Scientist: The target is a DUF3887 domain-containing protein from Bacillaceae: MLLLLLSACGGTKVDEETSEKMIQQAEGVVQLLNDQQYEELVETFDSTLKKELTEERLKEIEPILEESGDLEKFEKSSVEEKDGHYIVVLVAKHANDQRIFTVTINKSNQVSGLFVK

The starting antibody Fv, with its heavy (H:) and light (L:) chains each numbered sequentially, is: VH: EVKLVESEGGLVQPGSSMKFSCTASGFTFSSYSMAWVRQVPGKGLEWVANIRRDGDKTDYLDSLKSRFIISRDNAKNILYLQMSSLKSEDTATYYCARWWLIFAMDYWGQGTTLTVSS VL: DIVMTQSQKFMSTSVGDRVSVTCKASQNINGFLAWYQQKPGQSPKALIYSASIRFSGVPDRFTGSGSGTDFTLTINNVQSEDLAYFCQQNDNNPWTFGGGTKLEIK

Co-folded model of the target and the binder:
């Protein structure tokens, strides 16, 4: 008997070595964002994300990120693969607050999504 | 402009110790993993060691891990390579390099030459 | 360790030619391949990462291709300054380089 788990399960687990690599990439991407290195950050994006999340757009969220203070460390992370993408969730401790970053990485190793909560 | 400048090289005898430094400027040093790579005259490149951005993890070429120590001082923007028990096969030009995420070393210093000769 | 093989150590060419530098990995490296250029007396310069993505400022006459174990750097319009090329895999520790391919410009 076949169970349809696609809508209930979401993404699949990723092996430990691949997870470590994707986490390191995602942490580096978040570091570029927090250091306001926007030109370098945009170079990590796929063509679609480059159009949506420009350097100008990144500067607009600067005050929001600055409210949390300096990035201190990444406390927790997870990686799953869904629809040919790696979805990396990072829980980051800042001086004044905690932030959750989601970095989506495609199979060409480009960033295809970047979200902060 | 990103710059990486290695300290002076030298000529030393086998069994000696030496420490290279690499001064970084033009970028937020503490946000990047760093590496040392060496090039033996007339041969290809050989990765020596890596250190993560905050210094919490290091990796070495297995044959070197007992003699070489990579470290960093993020307050001073300096990367170090401490080398001990040097052998003639350690003769090479040593490069300080910055990792572009996990993909490649995007900026390299000009290199510093170590000669180990009896 | 993953061995990176550049079977052509030297290649003769002329300014303006199109050349292909090959690199073979001893196992699948999941697209984690970089290409570097080194000119005489200079340190290596990164050209391409992830097999096919050019670094900013790298001329489009440099094109990376390949997957799995077989990779190619194509150089169009060879310049008098195009001298040596190295591949590197960044999939698994240790991060190993190919032996290099030197262009002999005629």
């Amino acid at each position: 008997m076949l169970l349809l788990l696609l809508s209930a399960c979401g993404g699949t687990k990723v092996d430990e070595e691949t997870s470590e690599k994707m986490i390191q990439q995602a942490e580096g991407v978040v570091q570029l964002l927090n250091d306001q290195q926007y030109e370098e950050l945009v170079e990590t994006f796929d063509s679609t994300l480059k159009k949506e999340l420009t350097e100008e757009r990144l500067k607009e969220i600067e005050p929001i990120l600055e409210e949390s203070g300096d990035l201190e460390k990444f406390e927790k992370s997870s990686v799953e693969e869904k629809d040919g993408h790696y979805i990396v969730v990072l829980v980051a401790k800042h001086a004044n607050d905690q932030r959750i970053f989601t970095v989506t990485i495609n199979k060409s190793n480009q960033v295809s999504g970047l979200f902060v909560k | 402009e990103v710059k990486l400048v290695e300290s002076e090289g030298g000529l030393v005898q086998p069994g000696s110790s030496m420490k290279f430094s690499c001064t970084a400027s033009g970028f937020t040093f503490s946000s990047y993993s760093m590496a040392w790579v060496r090039q033996v005259p007339g041969k290809g490149l050989e990765w020596v060691a890596n250190i993560r951005r905050d210094g919490d993890k290091t990796d070495y070429l297995d044959s070197l891990k007992s003699r070489f120590i990579i470290s960093r001082d993020n307050a001073k923007n300096i990367l170090y390579l401490q080398m001990s028990s040097l052998k003639s096969e350690d003769t090479a030009t040593y490069y300080c390099a910055r990792w572009w995420l996990i993909f490649a070393m995007d900026y390299w210093g000009q290199g510093t030459t170590l000669t180990v000769s009896s | 360790d993953i061995v990176m093989t550049q079977s052509q150590k030297f290649m003769s060419t002329s300014v303006g030619d199109r050349v292909s530098v090959t690199c073979k990995a001893s196992q699948n490296i999941n697209g984690f391949l970089a290409w570097y250029q080194q000119k005489p007396g200079q340190s290596p310069k990164a050209l391409i990462y992830s097999a096919s993505i050019r670094f900013s400022g790298v001329p489009d006459r440099f094109t990376g291709s390949g997957s799995g174990t077989d990779f190619t750097l194509t150089i169009n319009n060879v310049q008098s300054e195009d001298l040596a090329y190295f591949c590197q895999q960044n999939d698994n520790n240790p991060w190993t380089f190919g032996g290099g391919t030197k262009l002999e410009i005629k």

Colleague: All structures and binding effects here are predicted, not measured.

Scientist: If we introduce H:L101F/H:I102L, should we expect the binder to improve?

Colleague: No, expect a large decline. In the starting CDR-H3, H:L101 rests against target G28, and H:I102 against target K21, Q24 and Q25. The variant has no reliably modelled binding position, so contacts cannot show which mutation is responsible.

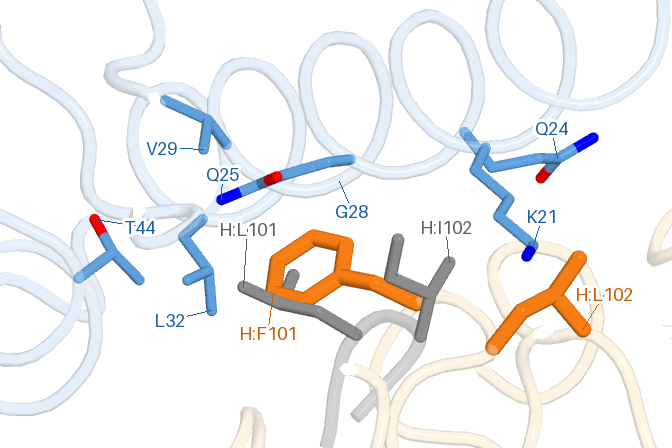
H:L101F/H:I102L near target K21, Q24, Q25 and G28, with old side chains gray, new ones orange and target residues blue. Throughout, dashed lines are the polar contacts of just the one model drawn; only those that persist from model to model count as bonds in the text.

Scientist: Would ordering H:S30R/L:D91W give me a better binder?

Colleague: Yes, it is predicted to be better, and becomes the current lead. H:S30 has no lasting contact, whereas arginine forms a salt bridge with target D35. L:W91 keeps the backbone hydrogen bond to target K21, lies against E17 and K21, and hydrogen-bonds to E17. Either mutation could outweigh the contacts lost at H:T28, H:S31 and H:Y32.

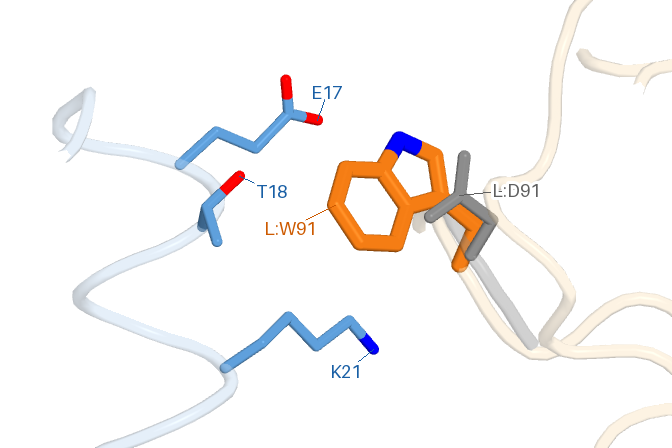
L:D91W beside target E17, T18 and K21.

Scientist: Should I expect H:T28N/H:R53N/L:N90Y to leave binding intact, or change it?

Colleague: Expect a change, much for the worse. In the current lead, H:T28 hydrogen-bonds to target Q37, H:R53 leans on Q31, and L:N90 has a backbone hydrogen bond with K21. The variant cannot be placed with confidence, leaving the cause unresolved.

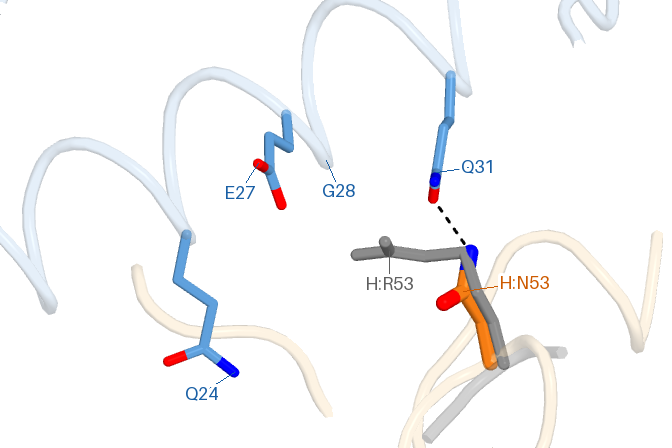
H:R53N near target Q24, E27 and Q31.

Scientist: Pick the word for predicted binding with H:T28H: stronger or weaker?

Colleague: Stronger, so it is carried forward. Threonine's hydrogen bond to target Q37 gives way to a ring touching both D35 and Q37, and H:I102 gains contact with Q24. The broader contact may compensate for losing the H:R30 salt bridge and the L:W91 hydrogen bond to target E17.

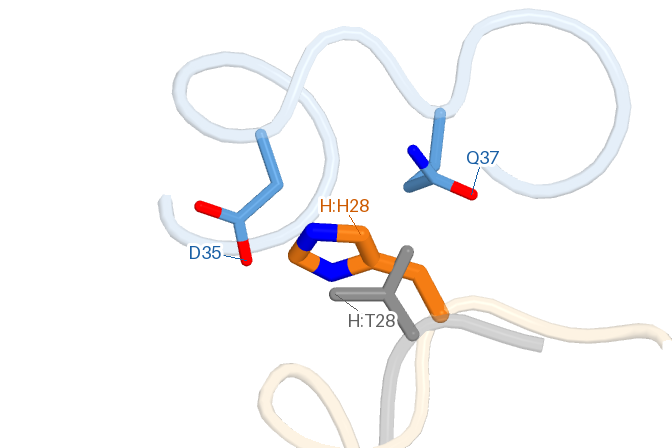
H:T28H beside target D35 and Q37.

Scientist: If we introduce H:L101F/L:N90Y/L:W91D, should we expect improvement?

Colleague: No, expect a steep decline. This replaces the leucine touching target G28 and T44, the asparagine at K21, and the tryptophan covering E17, T18 and K21. No dependable complex emerges, so the blame cannot be divided.

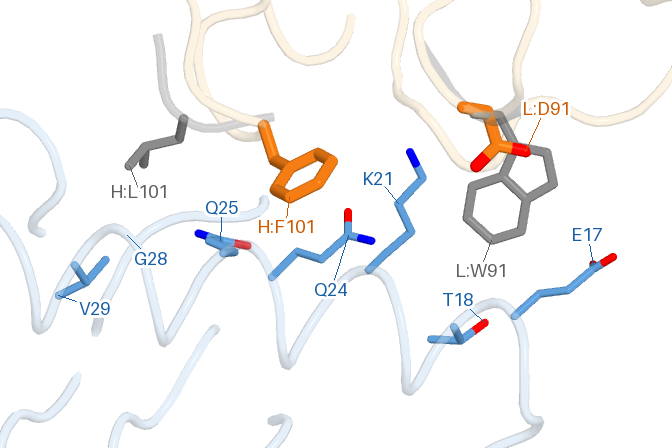
H:L101F/L:W91D laid onto the earlier design's pose, near target E17, K21 and G28.

Scientist: Would ordering H:L101R give me a better binder than I have now?

Colleague: No, a far worse one is predicted. Arginine still touches target T44 and hydrogen-bonds to the Q25 backbone, while H:Y32 gains contact with E40, but leucine's fit against G28 is gone. Glycine leaves a shallow spot on the helix, which probably suits leucine better than a long, charged side chain.

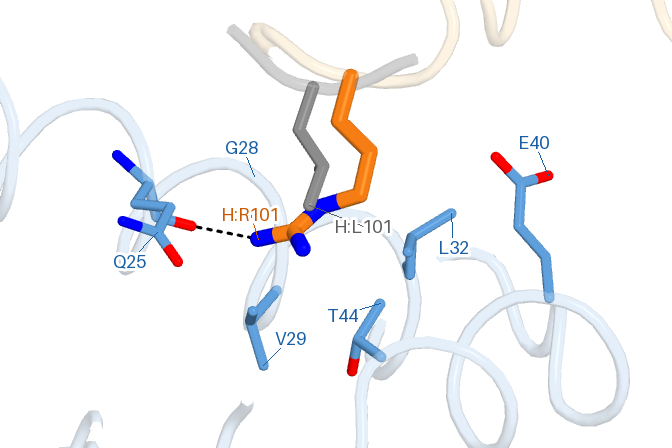
H:L101R near target Q25, G28 and T44.

Scientist: Should H:I102N/L:I53V leave binding intact, or change it?

Colleague: It should change for the worse, by the prediction. H:N102 trades isoleucine's packing against target K21, Q24 and Q25 for hydrogen bonds to Q24 and the K21 backbone. L:V53 still touches target Q110. The new bonds may not repay the cost of stripping water from an amide, though neither mutation is isolated.

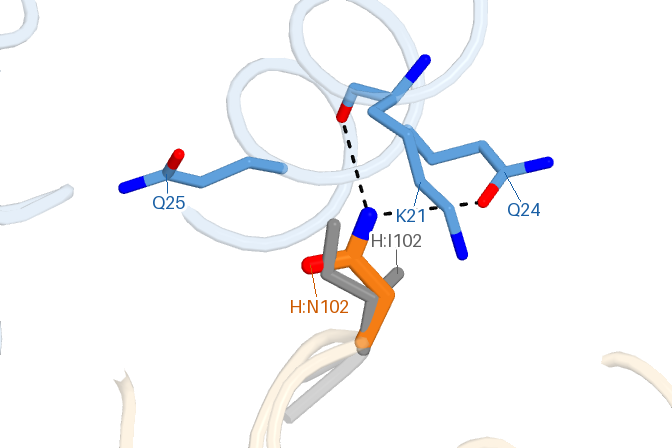
H:I102N beside target K21, Q24 and Q25.

Scientist: Is binding with H:S31D stronger or weaker?

Colleague: Much weaker, as modelled. Serine hydrogen-bonds to target D35, whereas aspartate puts a negative charge next to that carboxylate, making repulsion the likely cause. H:R53 also loses its hydrogen bond to target Q31.

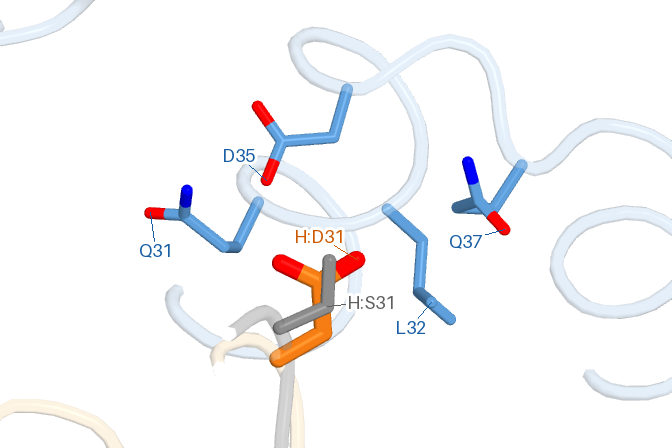
H:S31D near target Q31 and D35.

Scientist: With H:R53T/H:D54L, should we expect the binder to improve?

Colleague: Yes, improvement is expected, and both join the current lead. Threonine preserves arginine's hydrogen bond and packing with target Q31. H:D54 has no stable partner, and leucine only grazes target Q31, L71, E72 and K73. The benefit may be indirect: H:R30 regains its salt bridge, H:S31 settles against target D35 and H:R52 against Q24. Meanwhile, L:I53 leaves target Q110 and L:W91 loses its backbone bond to K21.

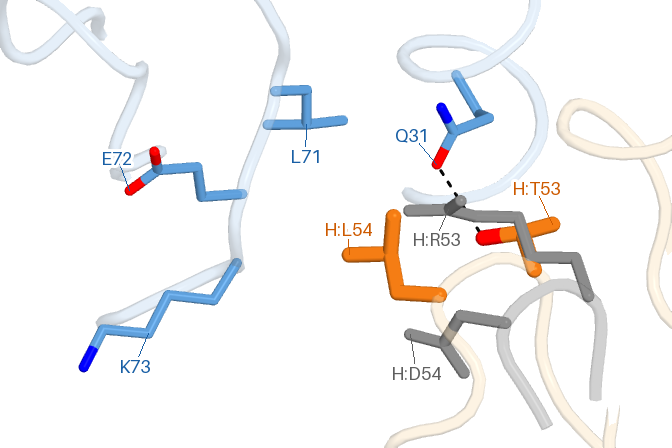
H:R53T/H:D54L near target Q31, L71, E72 and K73.

Scientist: Would H:S31V/H:I102L give me a better binder?

Colleague: No, the prediction is a much worse one. Valine touches target Q31, L32 and D35 but lacks the hydroxyl that bonds to D35. H:L102 keeps only target Q24, losing K21 and Q25, which suggests that branching matters here. Either loss could contribute.

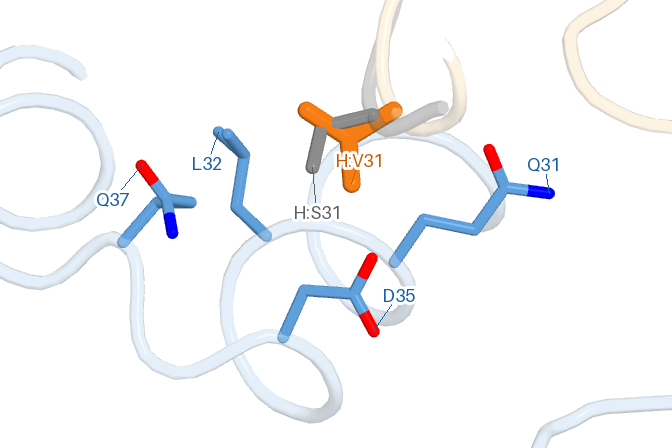
H:S31V beside target Q31, L32 and D35.

Scientist: Should I expect H:H28N/H:F103Y to preserve binding, or change it?

Colleague: Expect it to worsen. H:N28 keeps target Q37 but loses D35. H:Y103 still touches target N109 and hydrogen-bonds to its backbone, while exchanging phenylalanine's packing against Q25 for a hydrogen bond. H:R30 and H:L54 also gain contacts, so the contacts do not readily explain the decline.

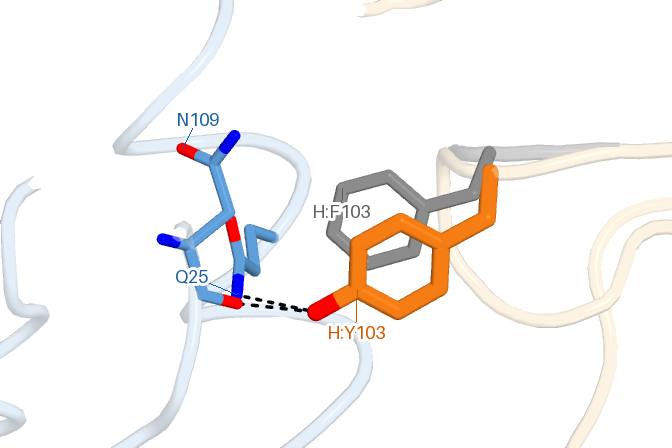
H:F103Y beside target Q25 and N109.

Scientist: Which word fits binding with H:S31A: stronger or weaker?

Colleague: Weaker, in the prediction. Alanine still touches target D35 but cannot hydrogen-bond to it through its side chain. Since only the hydroxyl is removed, that bond appears useful.

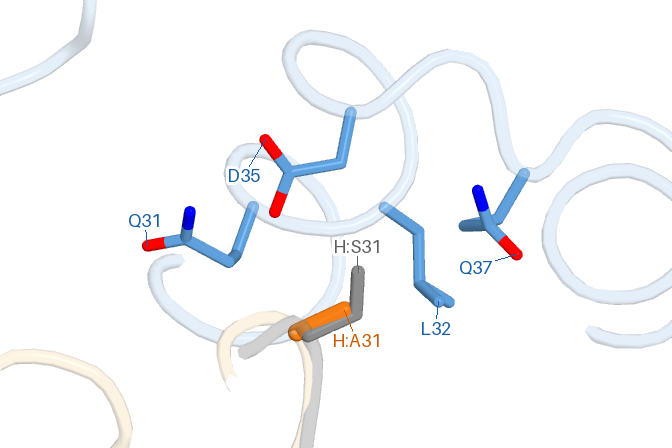
H:S31A near target Q31, D35 and Q37.

Scientist: If we introduce H:Y32K/H:W100K, should we expect improvement?

Colleague: No, expect no meaningful change, so the current lead stays. Tyrosine only skims target L32 and E40, while tryptophan covers L32, E40, E43 and T44. H:K32 and H:K100 instead form salt bridges with target E40 and E43, respectively. These, with added H:L54 contacts, may offset the lost aromatic packing and the lost H:S31 hydrogen bond.

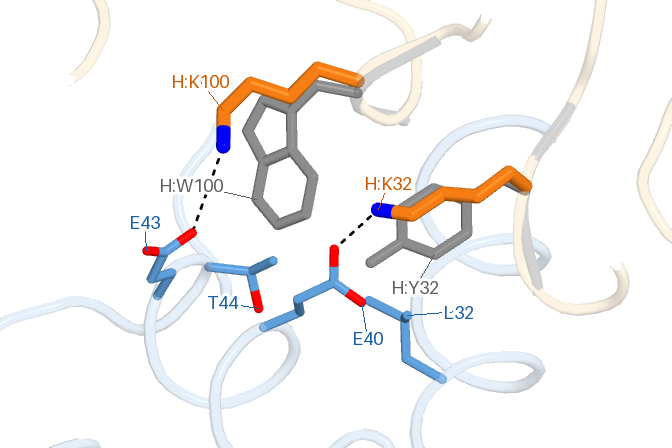
H:Y32K/H:W100K near target L32, E40, E43 and T44.

Scientist: Would ordering H:S31H/L:N92Q get me a better binder?

Colleague: No, a far worse one is expected. Both positions keep their hydrogen bonds, H:H31 to target D35 and L:Q92 to E17. However, H:H28 loses its contact with target D35, H:R30 its salt bridge, and H:T53 its bond to Q31. The larger histidine may displace its neighbours, though the light-chain mutation could also matter.

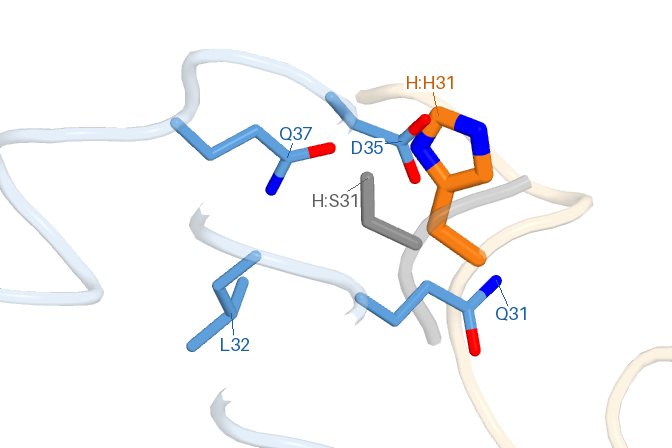
H:S31H near target Q31, D35 and Q37.

Scientist: Should H:Y32S/L:S50D leave binding intact, or change it?

Colleague: The computed change is much for the worse. H:S32 gives up tyrosine's faint contacts, while L:D50 turns a glancing touch on target N109 into a hydrogen bond. H:R98 gains a salt bridge with target E40, but packing is lost between H:S31 and D35, H:W100 and L32, and H:F103 and Q25. The polar gains apparently cannot make up for that looser fit.

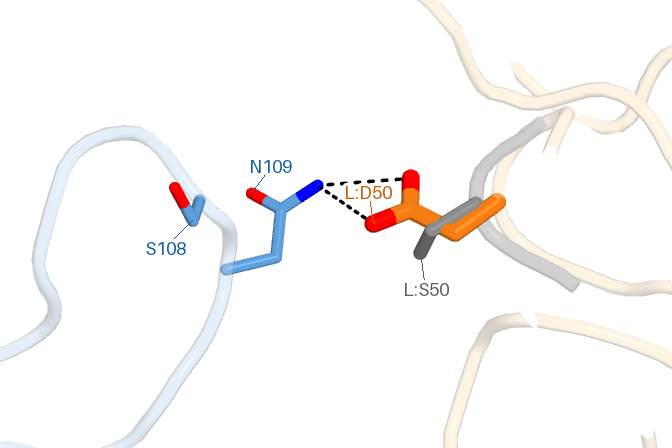
L:S50D beside target S108 and N109.

Scientist: Pick the word for binding with H:T53S: stronger or weaker?

Colleague: Neither; it is predicted to be about equal, and threonine stays. Serine keeps the hydrogen bond to target Q31 without the packing. H:R52 loses contact with target Q24 and H:K57 its salt bridge with E27, yet the methyl group seems dispensable.

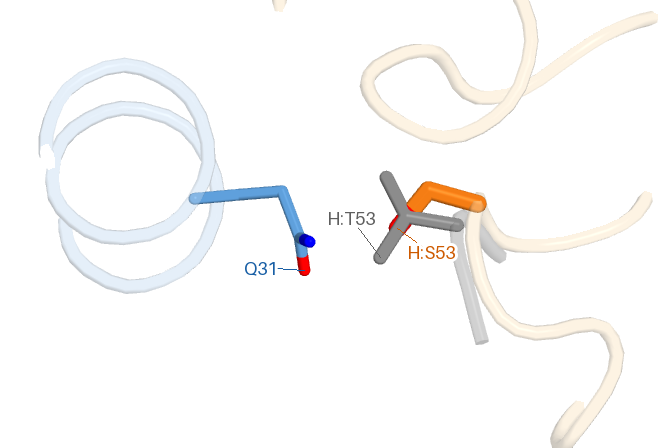
H:T53S beside target Q31.

Scientist: If we introduce H:H28Q/H:I102V/L:W95S, should we expect the binder to improve?

Colleague: Yes, improvement is expected, and this becomes the current lead. H:Q28 keeps target Q37 but loses D35. H:V102, branched like isoleucine, retains target K21, Q24 and Q25. L:S95 drops tryptophan's marginal contact with K21. Elsewhere, H:R30 gains packing against target D35 and H:L54 against F74, which may help, but no single mutation can take the credit.

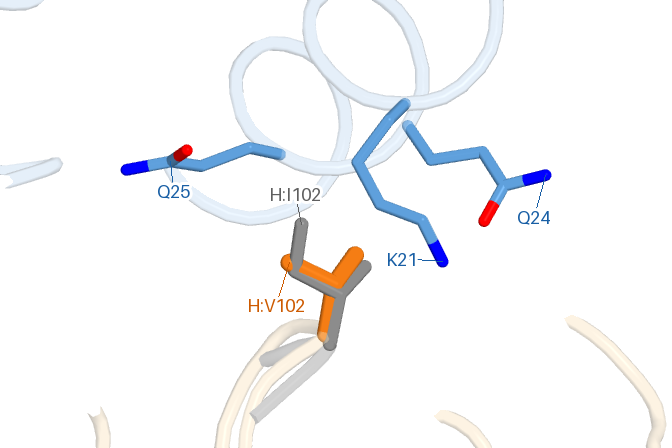
H:I102V beside target K21, Q24 and Q25.

Scientist: Which design is best overall?

Colleague: The one carrying H:T28Q/H:S30R/H:R53T/H:D54L/H:I102V/L:D91W/L:W95S. It has a confidently modelled interface and is predicted to bind far better than the start: VH: EVKLVESEGGLVQPGSSMKFSCTASGFQFRSYSMAWVRQVPGKGLEWVANIRTLGDKTDYLDSLKSRFIISRDNAKNILYLQMSSLKSEDTATYYCARWWLVFAMDYWGQGTTLTVSS VL: DIVMTQSQKFMSTSVGDRVSVTCKASQNINGFLAWYQQKPGQSPKALIYSASIRFSGVPDRFTGSGSGTDFTLTINNVQSEDLAYFCQQNWNNPSTFGGGTKLEIK

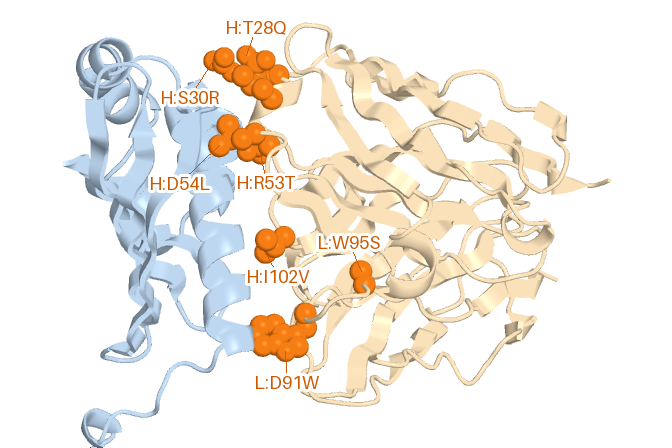
The final complex, with the target pale blue, the binder pale orange and side chains that differ from the start as orange spheres.

Scientist: What does this target want from a binder?

Colleague: The predictions favor a nonpolar CDR-H3 against the target's helices: leucine at H:101 over G28 and T44, and valine or isoleucine at H:102 against K21, Q24 and Q25. H:W100 and H:F103 flank them, although paired lysines at H:32 and H:100 do about as well beside the acidic E40 and E43.

Around target D35 and Q37, they favor the small hydroxyl of H:S31, with arginine at H:30 and histidine or glutamine at H:28. Threonine or serine at H:53 suits target Q31. The best design also sets H:L54 against target K73 and F74, and L:W91 across E17, T18 and K21.

They argue against aspartate or alanine at H:31 and arginine at H:101. Valine or histidine at H:31, phenylalanine at H:101, leucine or asparagine at H:102, and tyrosine at L:90 are also suspect, though seen only in combinations. Avoid giving up CDR-H3 packing for new hydrogen bonds, a trade that repeatedly accompanies weaker predicted binding.